Mutations in a nanobody modelled against an actinomycete Nudix hydrolase domain-containing protein

Target sequence: MSGAAWEPDEETKRPRHKVTGDVHLLLRRGDRVLFGRRQNTGFEDGAWHLPSGHLEAGESVVAALIREAEEEIGVVVEPGDVGFSHVMHNSSAGGRVAFFFTVTEWEGEPVNREPEKCSALGWFAVDELPEHMIGYCEVAMQHVAEGKPFSVYGW

Starting nanobody sequence: EVQLVESGGGVVQPGGSLRLSCAASGFTFSNFDMSWVRQAPGKGPEWVSSIRSNTGKTLYADSVKGRFTISRDNSKNTLYLQMNSLRPEDTALYYCAKEAFLLKDDADYSSQGTLVTVSS

A model of the two together, with the target as the first chain:
């Protein structure tokens, strides 16, 4: 036999603090980035936000980014076209690790696939970002422009 | 333990004013964006206003812009909402929030809130 994989059971694991992983899409066309306008979310509705979603069980952050791109805006992204830009350790909701990936090559035209939670898609120049933007994303975009790979927010 | 305690609600006639307060403890207040959120009976949460910790920039839902003013006093760990020209549709339970609920599915509010009733 080639040997069984060892996995500890629930009773032998040390408790660990868990955090949510989030992925954010910087879909770039020239000097512009795509945003969605929030609606019916209960928080800062009317704000512009990057297409984004939670990391789910069994997927890498690259896989999550690709899944969210198709789910939210209907574009197909290859793993090799996902470029790392920034990671933010955000204090919100008990601690979140927010990944920001830049994509400049994709298949399909962006369309709003979540109209109940998103009222519009919009392209904005990186030097003319919308007035009402989700706060941590605005800060992360500044870090990306400065070439900084890591930040903390709200600690 | 993080605590947010809202106060200042009450019953007021249309056109009246109220000032809400939110006393915060258990965290470094000045490091956080703060928000007011409201929930009318039988409805989902509605974001009202936010104030950024780093810039002091204030943001308002279209429904309250020009009538409500958010402010903060970092020396007192207190968030405020001045509500003027109140309307019956402003009737709701008002919550303050320390944590931004950032993705479309994240809104979850657990504080007691303070009730504002606007009736003629």
């Amino acid at each position: 036999m080639s040997g069984a994989a060892w996995e500890p059971d629930e009773e032998t694991k040390r408790p660990r603090h868990k955090v949510t992983g989030d992925v954010h899409l910087l879909l770039r066309r020239g000097d512009r980035v795509l945003f969605g306008r929030r609606q019916n979310t209960g928080f800062e509705d009317g704000a512009w936000h990057l297409p984004s979603g939670h990391l789910e069980a069994g997927e890498s952050v690259v896989a999550a980014l690709i899944r969210e791109a198709e789910e939210e805006i209907g574009v197909v992204v290859e793993p090799g076209d996902v470029g790392f830009s920034h990671v933010m350790h955000n204090s919100s909701a008990g601690g979140r690790v927010a990944f920001f990936f830049t994509v400049t090559e994709w298949e399909g035209e962006p369309v709003n696939r979540e109209p109940e939670k998103c009222s519009a898609l919009g392209w904005f120049a990186v030097d003319e970002l919308p007035e009402h933007m989700i706060g941590y994303c605005e800060v992360a975009m500044q870090h990306v422009a400065e070439g900084k790979p890591f930040s903390v927010y709200g600690w | 333990e993080v605590q947010l305690v809202e106060s200042g609600g009450g019953v007021v006639q249309p056109g009246g004013s109220l000032r809400l307060s939110c006393a915060a403890s258990g965290f470094t207040f000045s490091n956080f964006d703060m928000s007011w959120v409201r929930q009318a009976p039988g409805k989902g949460p509605e974001w009202v206003s936010s104030i950024r910790s780093n810039t002091g920039k204030t943001l308002y839902a279209d429904s309250v812009k020009g009538r409500f003013t958010i402010s903060r006093d970092n020396s007192k760990n207190t968030l405020y909402l001045q509500m003027n020209s109140l309307r019956p549709e402003d009737t709701a339970l008002y919550y303050c929030a320390k944590e931004a609920f950032l993705l479309k599915d994240d809104a979850d509010y657990s504080s007691q809130g303070t009730l504002v009733t606007v009736s003629s």

The site on the target, a Nudix hydrolase domain-containing protein from Actinomycetes, combined strands, loops and helices. The strands contributed Asp22, Gly36, Arg38, His49, Ser52 to His54 and Arg96. Target Glu68, Glu71, Glu72 and Glu114 made an acidic patch, while loops presented Thr41 to Glu44, Ser91 to Ala93, Glu131 to Ile134, and the terminal Gly154 and Trp155. Residues are numbered sequentially along each chain, without an antibody numbering scheme.

All structures and outcomes were computed, so each change in binding is a prediction and not a measurement. Each trial made one mutation in the best design so far, called the parent, and was judged against it.

Trial 1 made the nanobody mutation Ala107Val, which was predicted to be neutral. Alanine only grazed target Thr41, and valine brushed Thr41 and Gly42 just as lightly. The extra methyl groups apparently found little to pack against, and the starting design remained the parent.

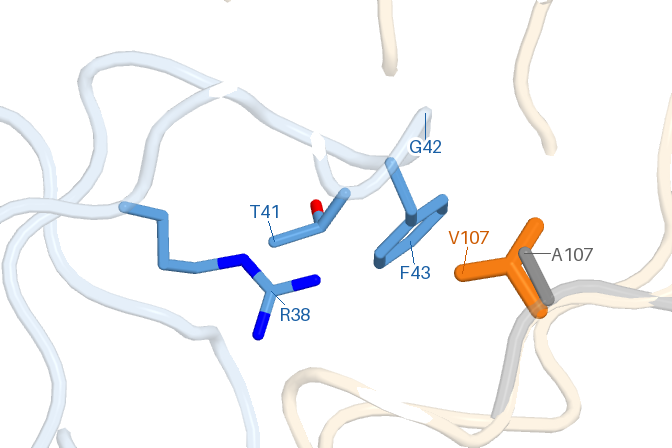
Ala107Val beside target Thr41, Gly42 and Phe43, with the old side chain in gray, the new one in orange and target residues in blue. The close-ups each come from a single predicted structure, whose polar contacts are dashed; a bond that most other predictions lack is treated as absent in the text.

In trial 2, Lys104Arg made the modelled interaction stronger. Lysine formed salt bridges with target Glu72 and Glu114 and lay against Thr41 and Lys117. Arginine left Thr41 but kept the rest, and also packed against both glutamates. Its broad, flat guanidinium group probably suited this acidic patch by adding contact surface at the same charge. Elsewhere, binder Asn31, Ser50 and Leu102 gained packing with target Gly154, Glu44 and Asp22, respectively. The mutation was carried forward.

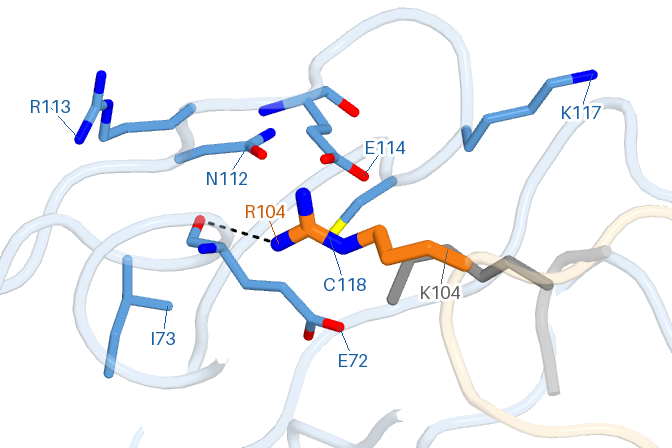
Lys104Arg with target Glu72, Glu114 and Lys117.

Trial 3 introduced Leu103Trp, and the modelled interface improved. Leucine, initially against target Asp22 and Ser52 to His54, lay in the new parent against Gly36, Arg38 and His49. Tryptophan preserved that parent's backbone hydrogen bonds to target Arg38 and Ser52 while contacting Phe35, Gly36, His49 to Ser52, Glu72, Cys118 and Leu121. The large indole seemed to fill a pocket that leucine had only partly occupied. Binder Glu99 also gained a hydrogen bond to target Ser92, although binder Leu102 and Arg104 lost some packing. Trp103 joined Arg104 in the parent.

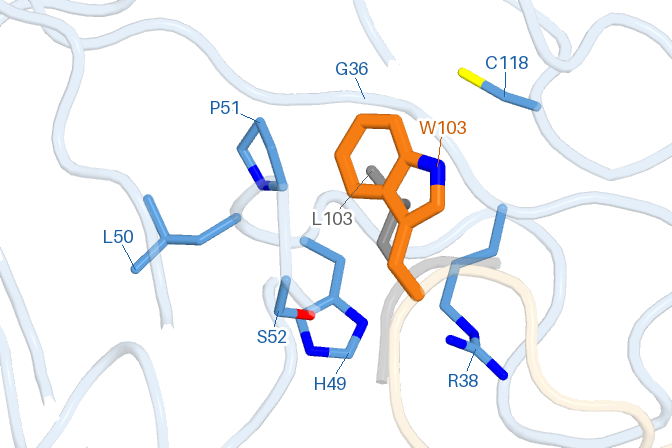
Leu103Trp among target Gly36, Arg38, His49 to Ser52 and Cys118.

Asp105Tyr, in trial 4, was predicted to be strongly deleterious. Aspartate both rested against target His54 and hydrogen-bonded to it, whereas tyrosine kept only the packing. Binder Glu99 and Ala100 also lost their hydrogen bonds to target Ser92, suggesting that the bulky ring disturbed the binding loop beyond its own position. Asp105 was retained.

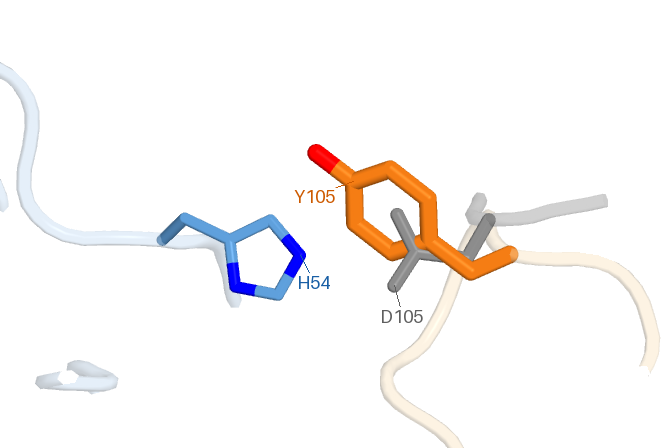
Asp105Tyr next to target His54.

Trial 5 tested Asp106Ile, and the predicted effect was negative. In the parent, aspartate formed a salt bridge with target Lys117. Isoleucine could still lean on the lysine, but nonpolar contact appeared to be a poor exchange for the charge pair. The mutation was dropped.

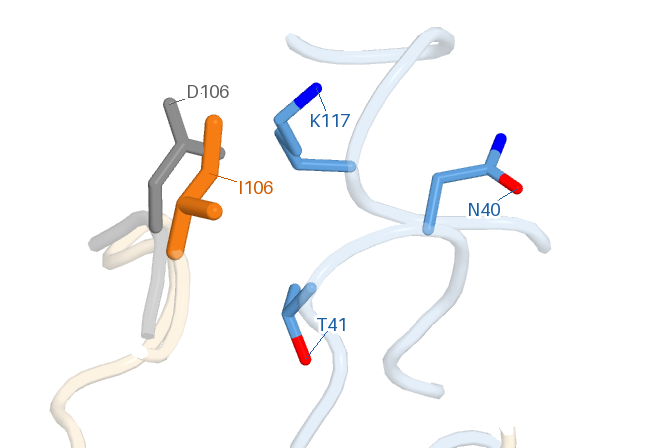
Asp106Ile with target Asn40, Thr41 and Lys117.

With Lys57Glu in trial 6, the modelled interaction became much weaker. Lysine donated a hydrogen bond to the backbone of target Glu131, while glutamate, which cannot normally donate one, found no stable partner. Hydrogen bonds from binder Asp33 to target Tyr153 and from binder Ser50 to target Glu44 disappeared too. Repulsion from the acidic Glu131 may have contributed. The parent was unchanged.

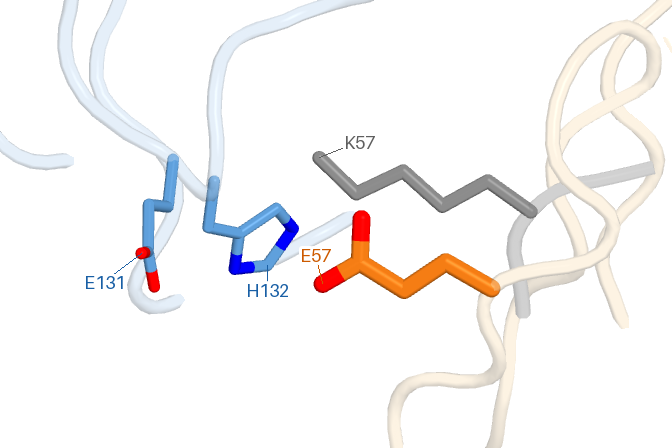
Lys57Glu near target Glu131 and His132.

Trial 7 made Trp103Phe, and the modelled interface deteriorated sharply. The nanobody shifted, and phenylalanine lay along target Ser52, Gly53 and His54 instead of reaching Leu50, Cys118 and Leu121. Binder Asp106 gained a salt bridge with target Arg96, but binder Asp33, Glu99 and Ala100 lost hydrogen bonds. An aromatic ring alone was apparently not enough to hold the pocket, and tryptophan stayed.

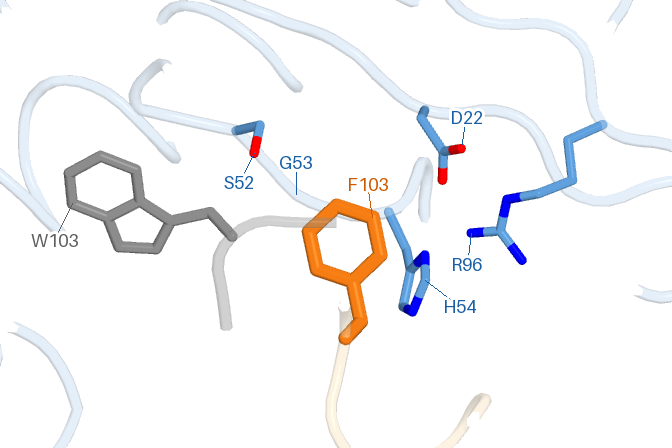
Trp103Phe with target Ser52, Gly53 and His54, the old binder overlaid on the new pose.

In trial 8, Lys57Tyr had a strongly negative predicted effect and was discarded. The variant could not be placed on the target reliably, so its contacts offer no explanation. Like glutamate, tyrosine removed the flexible, positive side chain that reached the backbone of target Glu131, which is a plausible common cause.

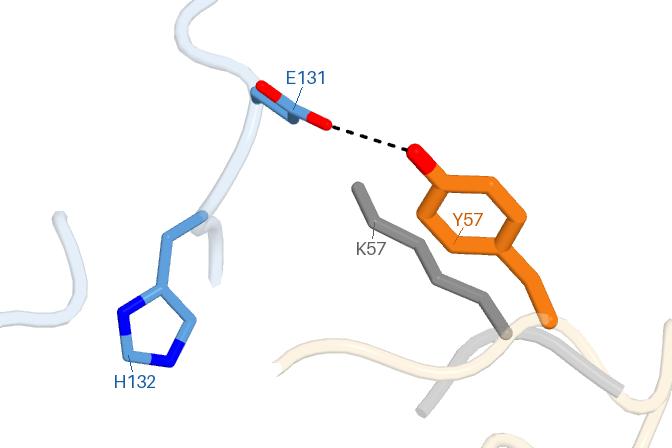
Lys57Tyr with target Glu131 and His132.

Glu99Met, the mutation in trial 9, was predicted to be deleterious. Glutamate hydrogen-bonded to target Ser92 and the backbone of Ala93, while methionine only skimmed Phe43 and Ser92. The backbone bond from binder Ala100 to target Ser92 was also lost. Similar length evidently did not substitute for the carboxylate, and Glu99 was kept.

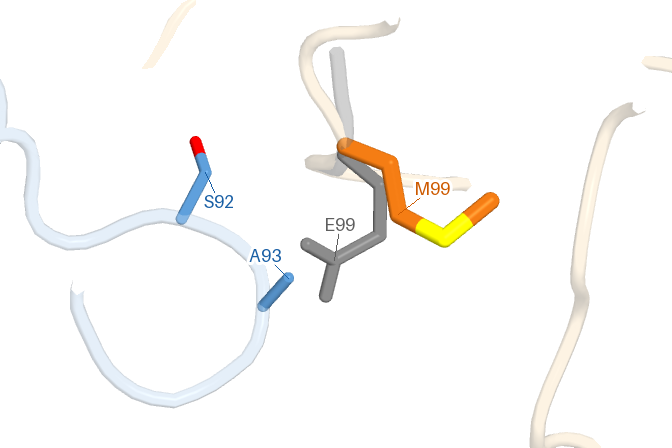
Glu99Met beside target Ser92 and Ala93.

Trial 10 introduced Asp105Gly, which greatly weakened the modelled interaction and was not adopted. No dependable binding arrangement emerged, leaving the structural cause uncertain. Glycine removed the side chain that hydrogen-bonded to target His54, a bond also missing with tyrosine, and it may have loosened the binder's loop as well.

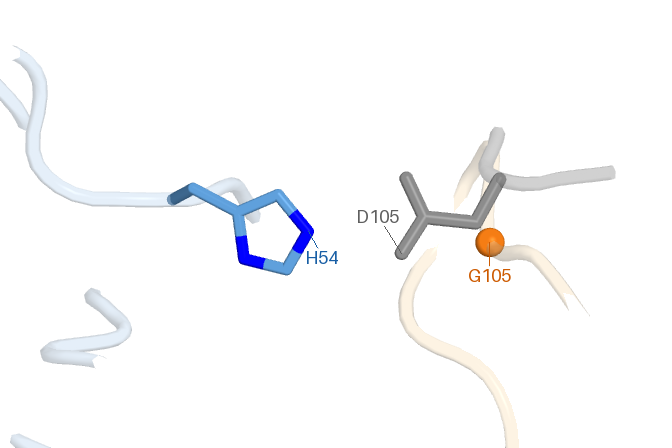
Asp105Gly with target His54.

For Leu102Tyr in trial 11, the predicted effect was strongly negative. Tyrosine kept leucine's packing against target Asp22, Gly53 and His54 and its backbone bond to Arg38, and even added hydrogen bonds to Asp22 and Arg96. However, binder Glu99 lost its bonds to target Ser92 and Ala93, and binder Ala100 lost its backbone bond to target Arg96. The larger side chain seemed to make its contacts at its neighbours' expense. Leucine remained.

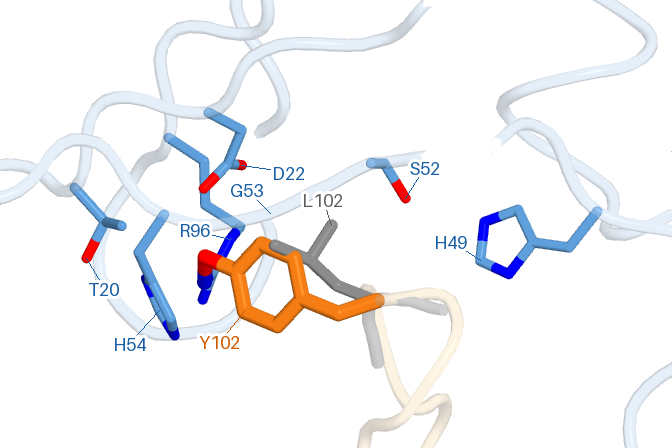
Leu102Tyr among target Asp22, Gly53, His54 and Arg96.

Trial 12 tested Lys98Tyr, with a neutral predicted effect. Lysine made only glancing contact with target Ser91 and Ser92, as did tyrosine with Ser92 and Ala93. Binder Glu99 again lost its hydrogen bonds, this time without evident cost. The contacts do not explain that tolerance, which cautions against blaming other outcomes on those bonds alone. The parent stood.

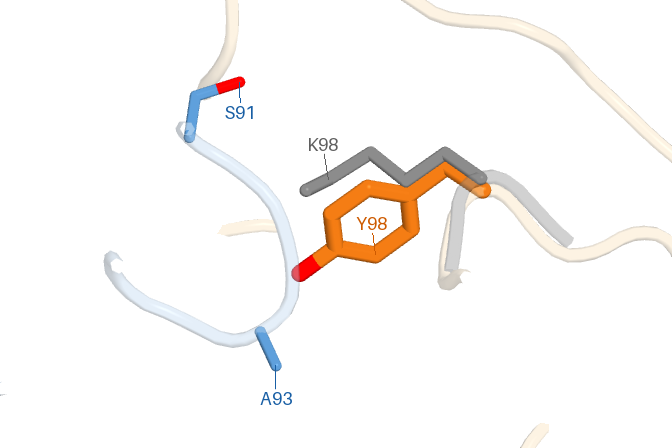
Lys98Tyr near target Ser91 and Ala93.

In trial 13, Glu99Arg weakened the modelled interaction. Arginine rested against target Ala93 without reproducing glutamate's hydrogen bonds, and binder Ala100 lost its backbone bond to target Arg96. Together with the methionine result, this suggested that a hydrogen-bond acceptor here helped seat the adjacent binder backbone. The mutation was set aside.

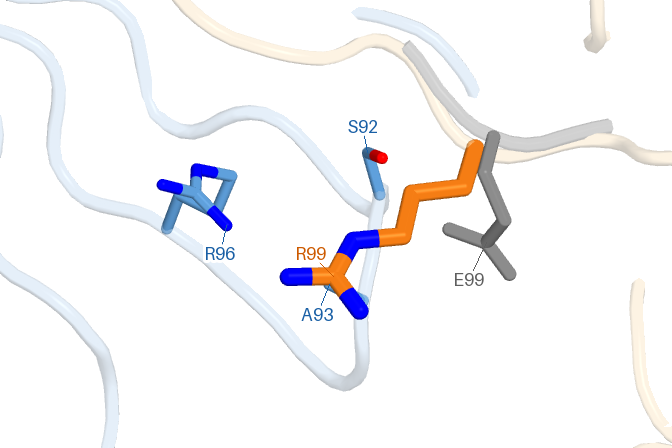
Glu99Arg with target Ser92, Ala93 and Arg96.

Leu102His followed in trial 14, and the modelled interface deteriorated markedly. Histidine gave up leucine's packing against target Asp22, Gly53 and His54 and scarcely reached Arg38. Binder Glu99 and Ala100 also lost hydrogen bonds. Since both histidine and tyrosine disrupted these neighbours, the position probably suited an aliphatic side chain better than a ring with polar atoms. The parent kept Leu102.

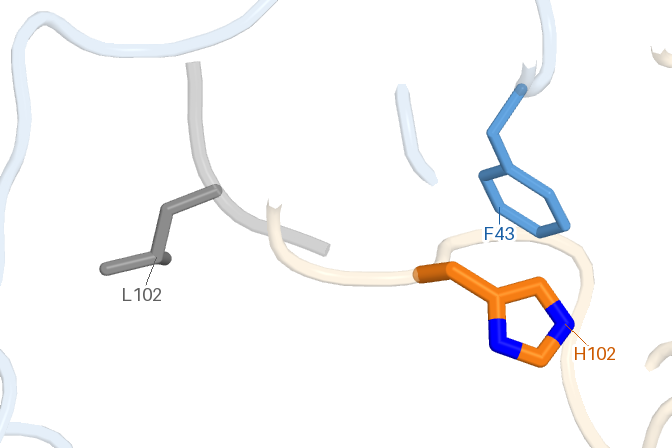
Leu102His with target Phe43, the old binder overlaid on the new pose.

Trial 15 made Phe32Asn, which was predicted to be strongly beneficial. Phenylalanine had simply lain against target Ser91 and Gly154. Asparagine stayed in contact with Gly154 and added hydrogen bonds to its backbone and to Ser91. A small amide likely matched this polar surface better because it could satisfy groups that a phenyl ring only covered. Asn32 was carried forward with Trp103 and Arg104.

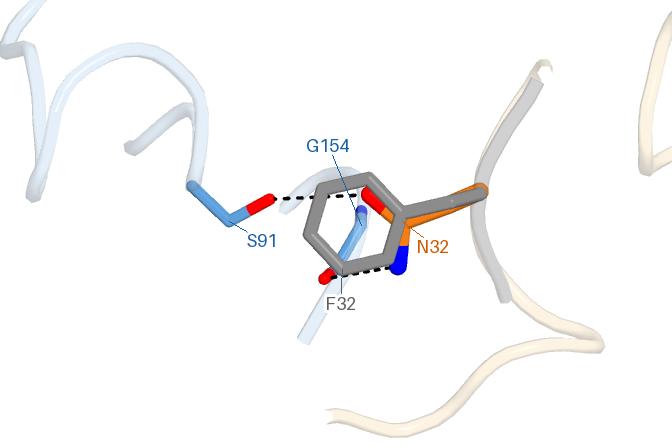
Phe32Asn beside target Ser91 and Gly154.

Ser50Val, in trial 16, left the modelled interaction essentially unchanged. Serine both touched and hydrogen-bonded to target Glu44, and valine retained only the packing. The bond seemed dispensable, perhaps because binder Arg52 already offered that glutamate a salt bridge. The mutation was not taken up.

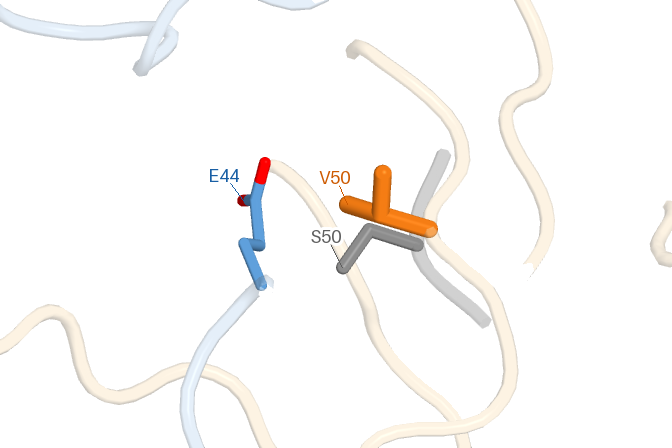
Ser50Val next to target Glu44.

Trial 17 introduced Trp103Asn, and the predicted effect was negative. In place of tryptophan's extensive pocket contacts, asparagine made marginal contact with target Arg38 and His54, and the nanobody moved. New interactions appeared, including a salt bridge from binder Lys57 to target Glu138, while binder Ala100 and Phe101 lost packing against target Tyr136 and Phe43, respectively. The vacated pocket was the likely cause, although the contacts do not establish why the penalty was smaller than for phenylalanine in an earlier parent. Trp103 was retained.

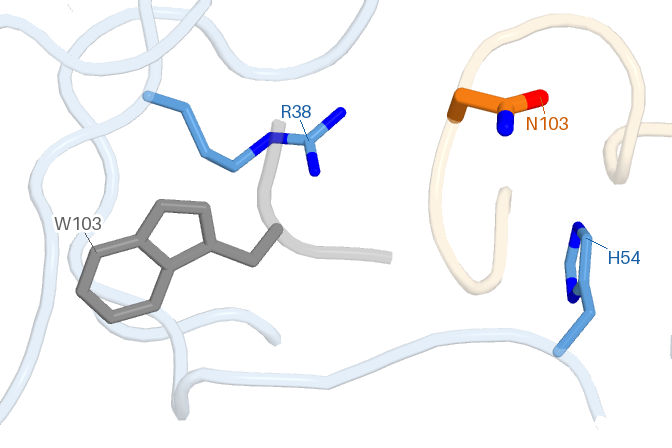
Trp103Asn with target Arg38 and His54, the old binder overlaid on the new pose.

The best design overall came from trial 15 and carried Phe32Asn, Leu103Trp and Lys104Arg. Its predicted binding was far better than that of the starting nanobody, and its interface was modelled with confidence.

Final nanobody sequence: EVQLVESGGGVVQPGGSLRLSCAASGFTFSNNDMSWVRQAPGKGPEWVSSIRSNTGKTLYADSVKGRFTISRDNSKNTLYLQMNSLRPEDTALYYCAKEAFLWRDDADYSSQGTLVTVSS

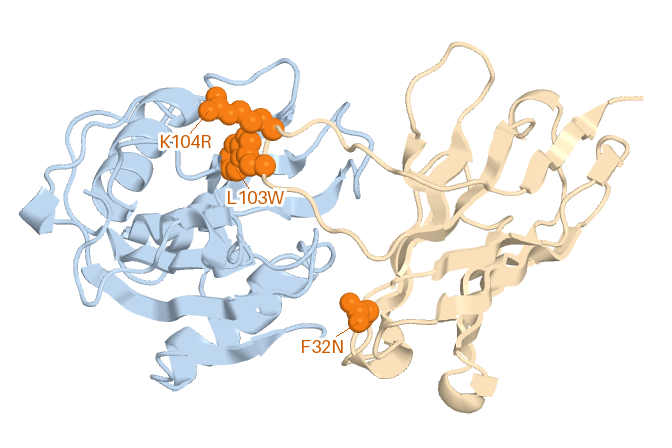
The final complex, with the target in pale blue, the nanobody in pale orange, and its Asn32, Trp103 and Arg104 side chains as orange spheres.

For this target, the predictions favored an interface built around binder residues 99 to 106. Tryptophan at 103 best filled the pocket lined by target Gly36, His49, Leu50, Pro51, Cys118 and Leu121. Arginine at 104 suited the acidic patch, pairing in the final model with target Glu68, Glu71, Glu72 and Glu114 despite the nearby positive Arg67. Around them, the models preferred leucine at 102 and acidic side chains at 99, 105 and 106, the acids facing target Ser92, His54 and Lys117, respectively. Outside that loop, they favored a small hydrogen-bonding amide at binder position 32 and lysine at 57. Binder positions 50, 98 and 107 tolerated the substitutions tried but offered no gain.

The predictions argued against shrinking binder Trp103, putting polar rings at 102, replacing Lys57 or removing the loop's carboxylates at 99, 105 and 106. They favored bulk where the target offered a pocket, polar partners where it exposed backbone and hydroxyl groups, and new contacts that left the neighbouring hydrogen bonds intact.